Scientist: The surface this binder covers is a helical face rich in aspartate and glutamate, with a patch of small, uncharged side chains among them. It belongs to a 21 kDa protein-like sequence from Pentapetalae, possibly one domain of the full protein.

The target sequence is MKMLRFLLFILHFSHFTKGKKPITSSSSSSTDLVSTSCFHASYPNICIKTLSSYNYVINTPKDLAKAAVNVSFSRAKKASNFLIKLKLQSKREKGALIDCIEQIGDSMDELRKALSELKHLHKGNGFKLQMSNLETWVSAALTNEDTCLDGFKEINGKVRYDVKRKITNVAKVTSNALYLINQLDVRS

The starting design, an 86-residue minibinder, is SILEALRRIIRRSPLNSPELHRAAAALLRNLSRRQRFRVIALLGRYGRRAQRRGADRDEVRRMFEAIVRDLPDADEVRAQLERALE

A model of the two together, with the target as the first chain:
Amino acid sequence: MKMLRFLLFILHFSHFTKGKKPITSSSSSSTDLVSTSCFHASYPNICIKTLSSYNYVINTPKDLAKAAVNVSFSRAKKASNFLIKLKLQSKREKGALIDCIEQIGDSMDELRKALSELKHLHKGNGFKLQMSNLETWVSAALTNEDTCLDGFKEINGKVRYDVKRKITNVAKVTSNALYLINQLDVRS
Amino acid sequence: SILEALRRIIRRSPLNSPELHRAAAALLRNLSRRQRFRVIALLGRYGRRAQRRGADRDEVRRMFEAIVRDLPDADEVRAQLERALE
């Protein structure tokens, strides 16, 4: 019945497309681009939740990739502010926190470069180079976020728990952004 | 993990370490496309940190050359490393 309820929603959707292209058209063109594009992402539920608030500006897969990189940048910026405050309160973990603040700063810079590349992304002779640049920078952002988590591997306590919770969230949204960027090359 | 092993080598290695160069080259030769980008990211970050600590760009580029010299796709990997250094 869960699937039937979803299908019933699709059937009501078909009512408003009556006299037009059949179910195929309504299931492929009228389904939420966020939901369909996030289905195979590393973190599908996070992908849908974080990108659904951008529905006003998402009309194409490129718009979706831009939104995903913006989510990652915003979460990285919030994480940076969190780490700075945590560093002020910490002595034992201060070295690892300093490193992580640098790594998250590098991630933000790489995500900013990715946003700039997405702004100029277009089909043509330079498309493969632009895709390589995007993949390089967003992968670097994700790798910097993972490196921060790795730096706390041998540290026990509340600081590690707080860092892990915050940075894991950033890494998950960045992983989804990387997936959506990779789909631009496949679809295009 | 593969990335964790490379991070450990980076932490103990200067830019001119043959151990680092061999390890990075072996990973770039044998890993999938997605994992290669992650290796390139680590090396780019190491290069940027080294420059912040006083290494010149020629030292970093010599490391990149030592890593890519014998790869079948050396030109492509070199370009990716230069982008990651930016």

How do they fit together?

Colleague: Every structure and outcome here is computed, with nothing measured in a laboratory. The binder's third helix makes most of the contacts. Its Phe37, Ala41 and Leu42 lie on the target's stretch from Glu135 to Thr143, while its arginines reach acidic target residues on either side. The first helix and the binder's far end add contacts at the edges.

Scientist: With asparagine in place of the binder's Arg52, is binding predicted to be weaker?

Colleague: Yes, far weaker. Arg52 forms salt bridges with the target's Glu102 and Asp106. Asparagine is shorter and neutral, so it probably cannot serve that acidic pair. The variant has no reliable placement on the target, which leaves its new contacts unknown.

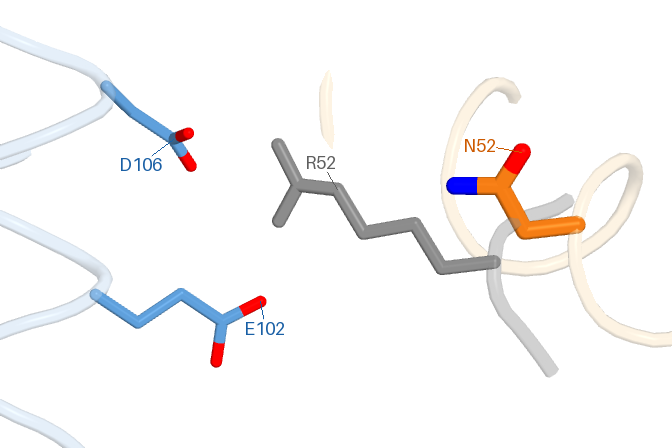
Asparagine in place of the binder's Arg52, near target Glu102 and Asp106, with the old side chain gray, the new one orange and target residues blue. Each close-up shows one of several predicted models, with close polar atoms joined by dashes; the text follows the consensus of the predictions, so the two can differ.

Scientist: Is tyrosine in place of the binder's Phe37 better, worse or a tie?

Colleague: Worse, as modelled. Phe37, on the third helix, rests against the target's Glu135 and Thr136. Tyrosine adds only a hydroxyl, yet the binder's position becomes uncertain. The site may lack room for it, or a suitable hydrogen-bond partner.

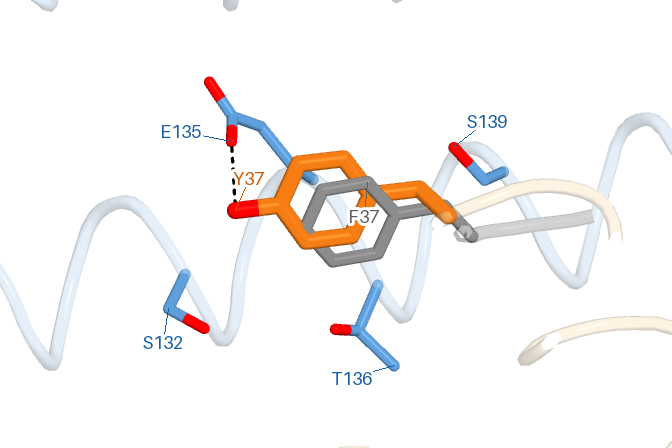
Tyrosine in place of the binder's Phe37, with target Ser132, Glu135, Thr136 and Ser139.

Scientist: Would arginine in place of Phe37 be worth keeping?

Colleague: No, predicted binding falls sharply, and no dependable arrangement emerges. A positive charge near the target's Glu135 might look attractive, but it costs the flat, nonpolar ring. Together with tyrosine, this suggests the spot prefers nonpolar packing.

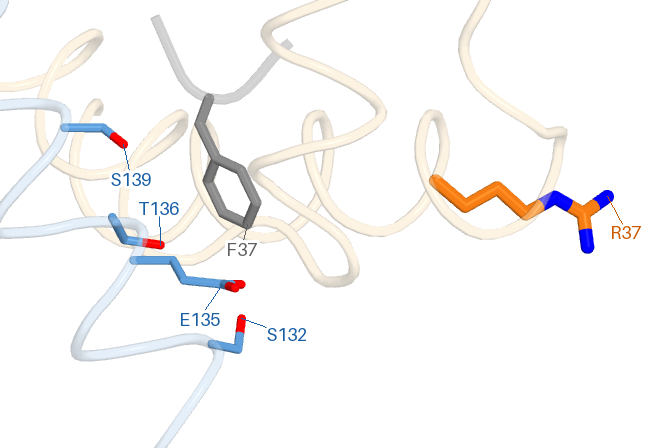
Arginine in place of the binder's Phe37, laid onto the earlier design's pose, with target Ser132, Glu135, Thr136 and Ser139.

Scientist: What happens with lysine in place of the binder's Arg48?

Colleague: Predicted binding improves greatly, and this becomes the best design so far. Arg48, on the third helix, pairs with the target's Asp106 and Glu110, whereas lysine keeps only Glu110. Elsewhere, binder Arg45 gains a salt bridge to target Glu102, Arg52 packs against that same glutamate, and binder Gln80 hydrogen-bonds to target Ser132. Perhaps the smaller charged group lets neighboring arginines settle more comfortably.

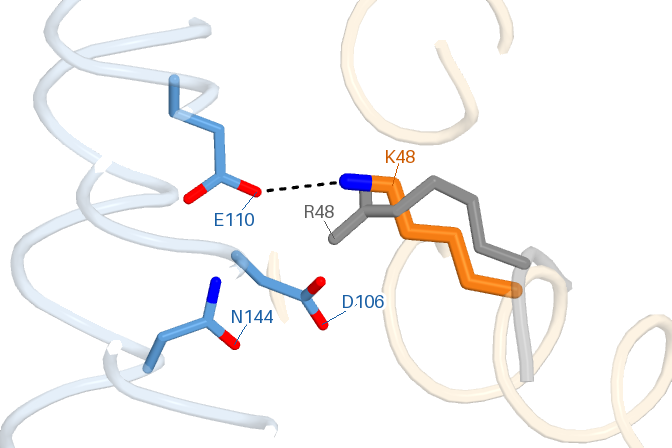
Lysine in place of the binder's Arg48, with target Asp106, Glu110 and Asn144.

Scientist: Building on Lys48, does the binder fare less well with histidine in place of Tyr46, glutamate in place of Arg61 and phenylalanine in place of Met63?

Colleague: Yes, it is predicted to bind less well. Position 46 is on the third helix and the others are on the fourth. None holds a steady contact with the target before or after, so the contacts don't explain the decline.

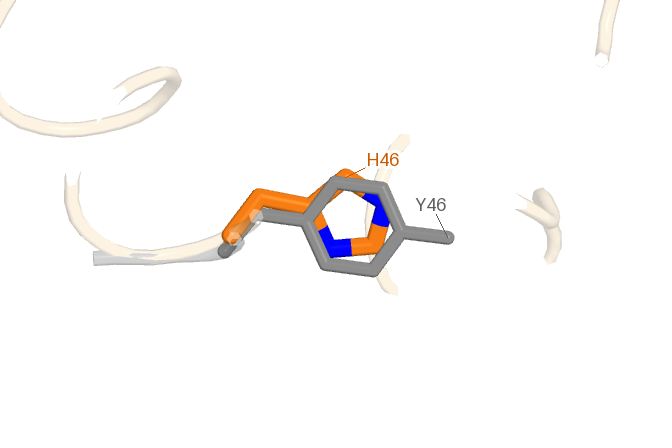
Histidine in place of the binder's Tyr46, with no target residue close enough to be drawn.

Scientist: How would you rate leucine in place of Phe37, glutamate in place of Arg69 and alanine in place of Arg83 on the binder?

Colleague: Far worse in the prediction, with no trustworthy fit. In the best design so far, Phe37 covers the target's Glu135, Thr136 and Ser139. Arg83, on the fifth helix, lies against target Asn133, Thr136 and Trp137 and hydrogen-bonds to Asn133. Arg69, on the fourth, has no lasting target contact. Leucine and alanine both offer less packing surface, but the blame cannot be divided.

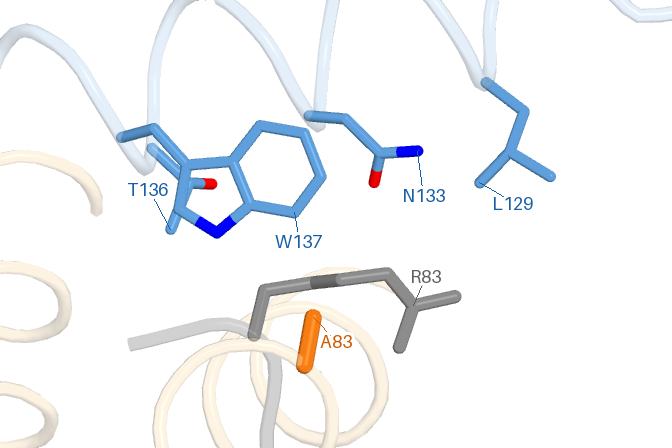
Alanine in place of the binder's Arg83, laid onto the earlier design's pose, with target Leu129, Asn133, Thr136 and Trp137.

Scientist: Would it pay to combine leucine in place of Phe37 and alanine in place of Arg83 with phenylalanine in place of the binder's Glu82?

Colleague: No, computed binding again drops steeply and the placement is unresolved. Glu82, on the fifth helix, has no steady partner on the target. Suspicion falls on the changes at 37 and 83, shared with the previous variant, though neither is isolated.

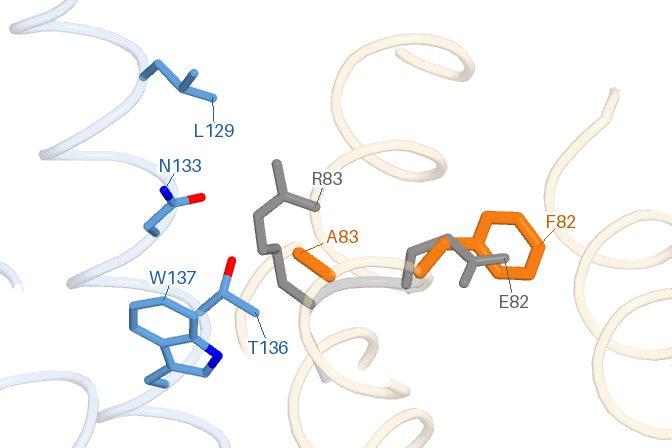
Alanine in place of the binder's Arg83 and phenylalanine in place of Glu82, laid onto the earlier design's pose, with target Leu129, Asn133, Thr136 and Trp137.

Scientist: Describe the effect of glutamine in place of Arg38, tyrosine in place of Arg52 and histidine in place of Arg83 in the binder.

Colleague: Binding is predicted to be badly impaired, with no clear docking position. Arg38, on the third helix, packs against the target's Leu142, hydrogen-bonds to Thr143 and pairs with Asp146. Glutamine can hydrogen-bond but has no charge. Arg52's salt bridges and Arg83's long side chain go too, so lost charge is a plausible collective cause.

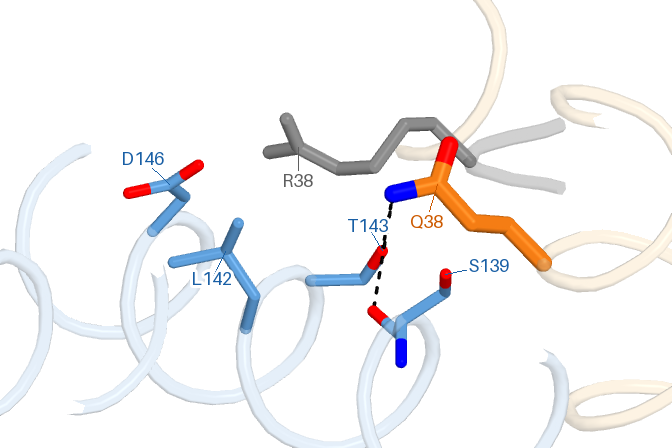
Glutamine in place of the binder's Arg38, with target Ser139, Leu142, Thr143 and Asp146.

Scientist: Is binding weaker with serine in place of the binder's Glu4, glutamine in place of Lys48 and glycine in place of Arg52?

Colleague: Yes, much weaker as modelled, and the arrangement is uncertain. Glu4, on the first helix, pairs with the target's Lys153, although it also sits near the like-charged Asp150. Lys48 and Arg52 hold the target's Glu110, Glu102 and Asp106. None of the replacements can form a salt bridge, and glycine may also loosen the helix.

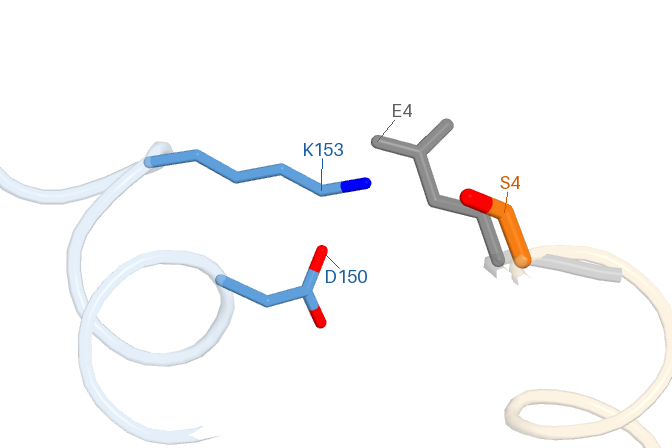
Serine in place of the binder's Glu4, laid onto the earlier design's pose, with target Asp150 and Lys153.

Scientist: Where do you put the binder with lysine in place of Arg33, proline in place of Arg34 and serine in place of Arg38?

Colleague: Far behind in predicted binding, without a credible fit. On the third helix, Arg33 pairs with the target's Glu135, while Arg34 only grazes Asn182. Lysine keeps the charge, but proline can disrupt a helix, and serine cannot reproduce Arg38's reach to target Asp146. Any of these could contribute.

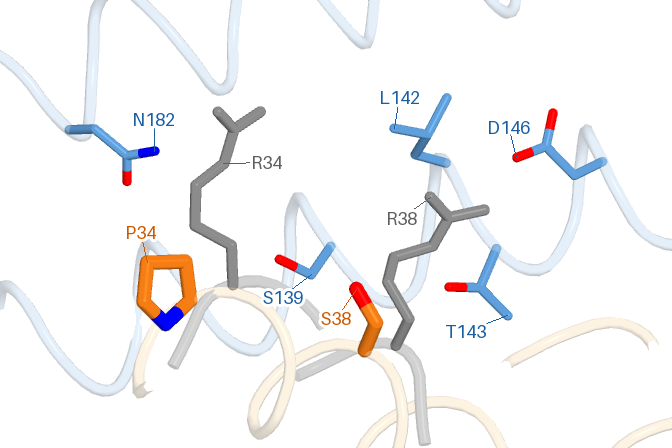
Serine in place of the binder's Arg38 and proline in place of Arg34, with target Ser139, Leu142, Thr143, Asp146 and Asn182.

Scientist: Should the binder take glutamate in place of Ala26, histidine in place of Tyr46 and alanine in place of Arg83?

Colleague: Yes, predicted binding rises markedly, and all three carry forward in the best design so far. Position 26, on the second helix, and position 46 make no steady target contact either way. Ala83 keeps a backbone hydrogen bond with the target's Trp137 but gives up arginine's other contacts. Binder Gln80 loses its bond to target Ser132, and Lys48 now lies near the like-charged target Lys113. These contacts don't explain the gain. Still, Arg83 is evidently dispensable here, which points toward leucine at 37 in the earlier variants containing Ala83.

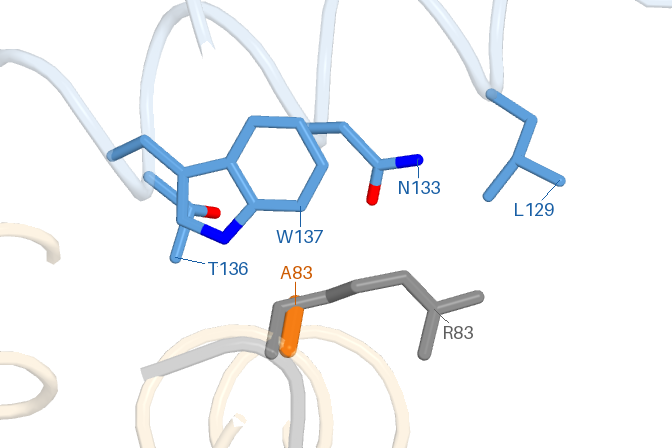
Alanine in place of the binder's Arg83, with target Leu129, Asn133, Thr136 and Trp137.

Scientist: What comes of tyrosine in place of the binder's Glu4?

Colleague: A large loss in predicted binding. Tyrosine only brushes the target's Asp150 and Lys153. The repulsion from Asp150 goes, but so does the salt bridge to Lys153, and the ring apparently offers little in return.

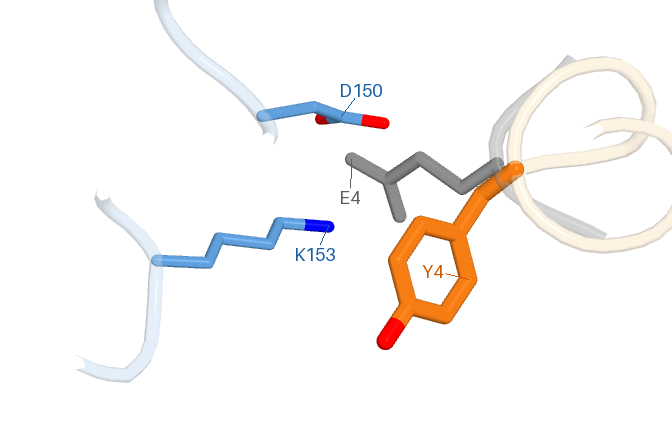
Tyrosine in place of the binder's Glu4, with target Asp150 and Lys153.

Scientist: Does the binder do less well with glycine in place of Phe37, methionine in place of Arg45 and lysine in place of Arg49?

Colleague: Yes, far less well by prediction. Glycine scarcely meets the patch that Phe37 covers. Further along the third helix, Arg45 pairs with the target's Glu102 and Asp106, whereas methionine lies against Asn144 and Thr147. Lys49 fails to keep Arg49's link to target Glu102. The binder shifts, and although its Arg33 gains some packing, Lys48 loses target Glu110 and Arg52 loses Asp106. Removing several anchors together probably lets the helix slide.

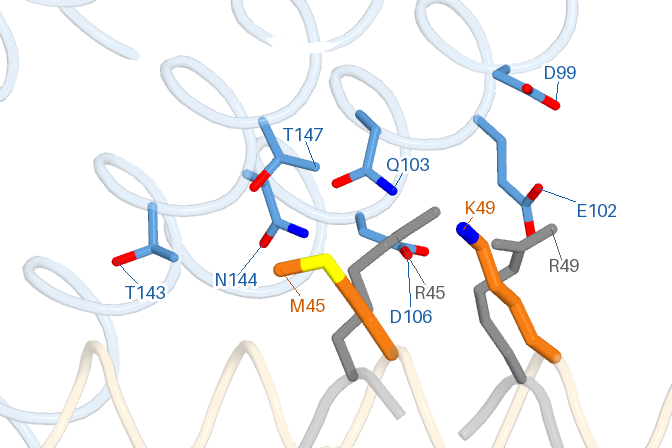
Methionine in place of the binder's Arg45 and lysine in place of Arg49, with target Asp99, Glu102, Gln103, Asp106, Thr143, Asn144 and Thr147.

Scientist: And your verdict on phenylalanine in place of the binder's Arg7?

Colleague: Much worse, as computed, with no convincing placement. From the first helix, Arg7 hydrogen-bonds to the target's Thr147 and rests against it and Asp150. A nonpolar ring cannot donate that bond and probably suits the acidic surroundings poorly.

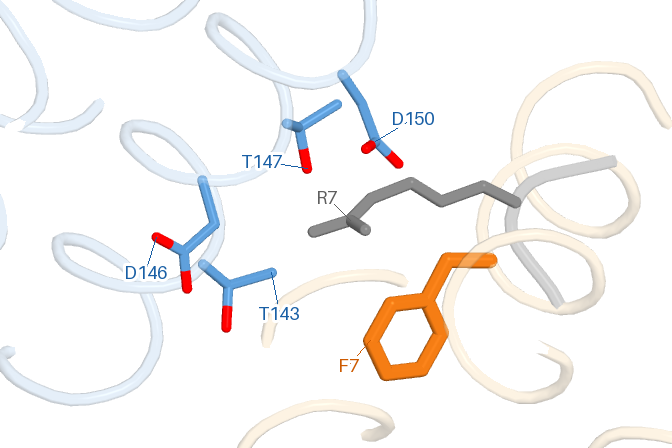
Phenylalanine in place of the binder's Arg7, with target Thr143, Asp146, Thr147 and Asp150.

Scientist: Is it worth adopting threonine in place of Arg34, tyrosine in place of Arg45 and alanine in place of Glu86 in the binder?

Colleague: Yes, modelled binding improves, making this the best design so far. Tyr45 trades arginine's salt bridges for hydrogen bonds to the target's Glu102 and Gln103, and still packs against Gln103. Position 34 has no steady contact before or after, and the terminal residue 86 keeps its backbone hydrogen bond to target Lys113. Tyrosine's mix of ring and hydroxyl is a plausible explanation, but it is not tested alone.

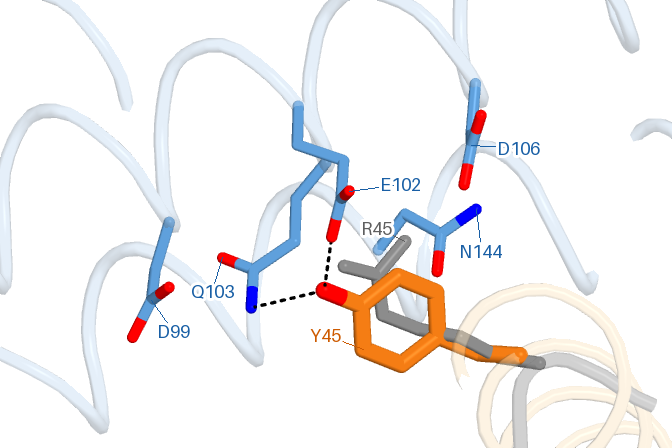
Tyrosine in place of the binder's Arg45, with target Asp99, Glu102, Gln103, Asp106 and Asn144.

Scientist: How does the binder respond to histidine in place of Arg49, methionine in place of Ala84 and glycine in place of Ala86?

Colleague: Predicted binding suffers heavily. Arg49 by now pairs with the target's Asp99, and the shorter, mostly neutral histidine finds no steady partner. On the fifth helix, Ala84 just skims target Thr136, while methionine packs against Ala140. Gly86 loses the bond to target Lys113. The binder moves, gaining a hydrogen bond from Gln80 to target Thr136, but Phe37 leaves Ser139 and Lys48 leaves Glu110. The new contacts seem not to repay those losses.

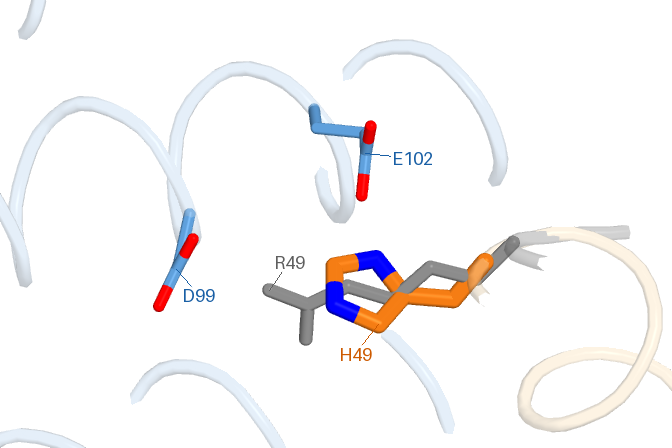
Histidine in place of the binder's Arg49, with target Asp99 and Glu102.

Scientist: Which design comes out best overall?

Colleague: The one carrying Glu26, Thr34, Tyr45, His46, Lys48, Ala83 and Ala86. It is predicted to bind far better than the starting design, with a confidently modelled interface.

Its sequence is SILEALRRIIRRSPLNSPELHRAAAELLRNLSRTQRFRVIALLGYHGKRAQRRGADRDEVRRMFEAIVRDLPDADEVRAQLEAALA

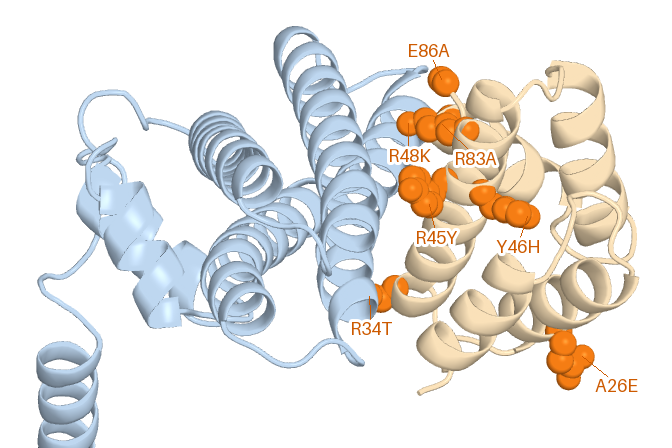
The whole final complex, with the target pale blue, the binder pale orange and side chains that differ from the start as orange spheres.

Scientist: So what does this target want from a binder?

Colleague: The predictions favor a helix with nonpolar packing flanked by positive charges. Binder Phe37 covers target Glu135, Thr136 and Ser139, with Ala41 and Leu42 beside Thr143. Binder arginines at 33, 38, 49 and 52 meet target Glu135, Asp146, Asp99 and the Glu102–Asp106 pair, respectively. Lysine is preferred to arginine at 48, facing target Glu110, and a hydrogen-bonding tyrosine fits at 45.

On the binder's first helix, they favor Arg7 against target Thr147, and Arg11 pairs with target Asp150 in the final design. Glutamate beats tyrosine at 4, although its salt bridge is absent from the final complex. Alanine suffices at 83 and 86, where the hydrogen bonds involve the backbone.

They disfavor replacing Phe37, putting aromatic rings at 4 or 7, and removing the charge at 52. Variants that alter Arg38 or Arg49, or introduce glycine or proline, also fare badly, though always alongside other changes.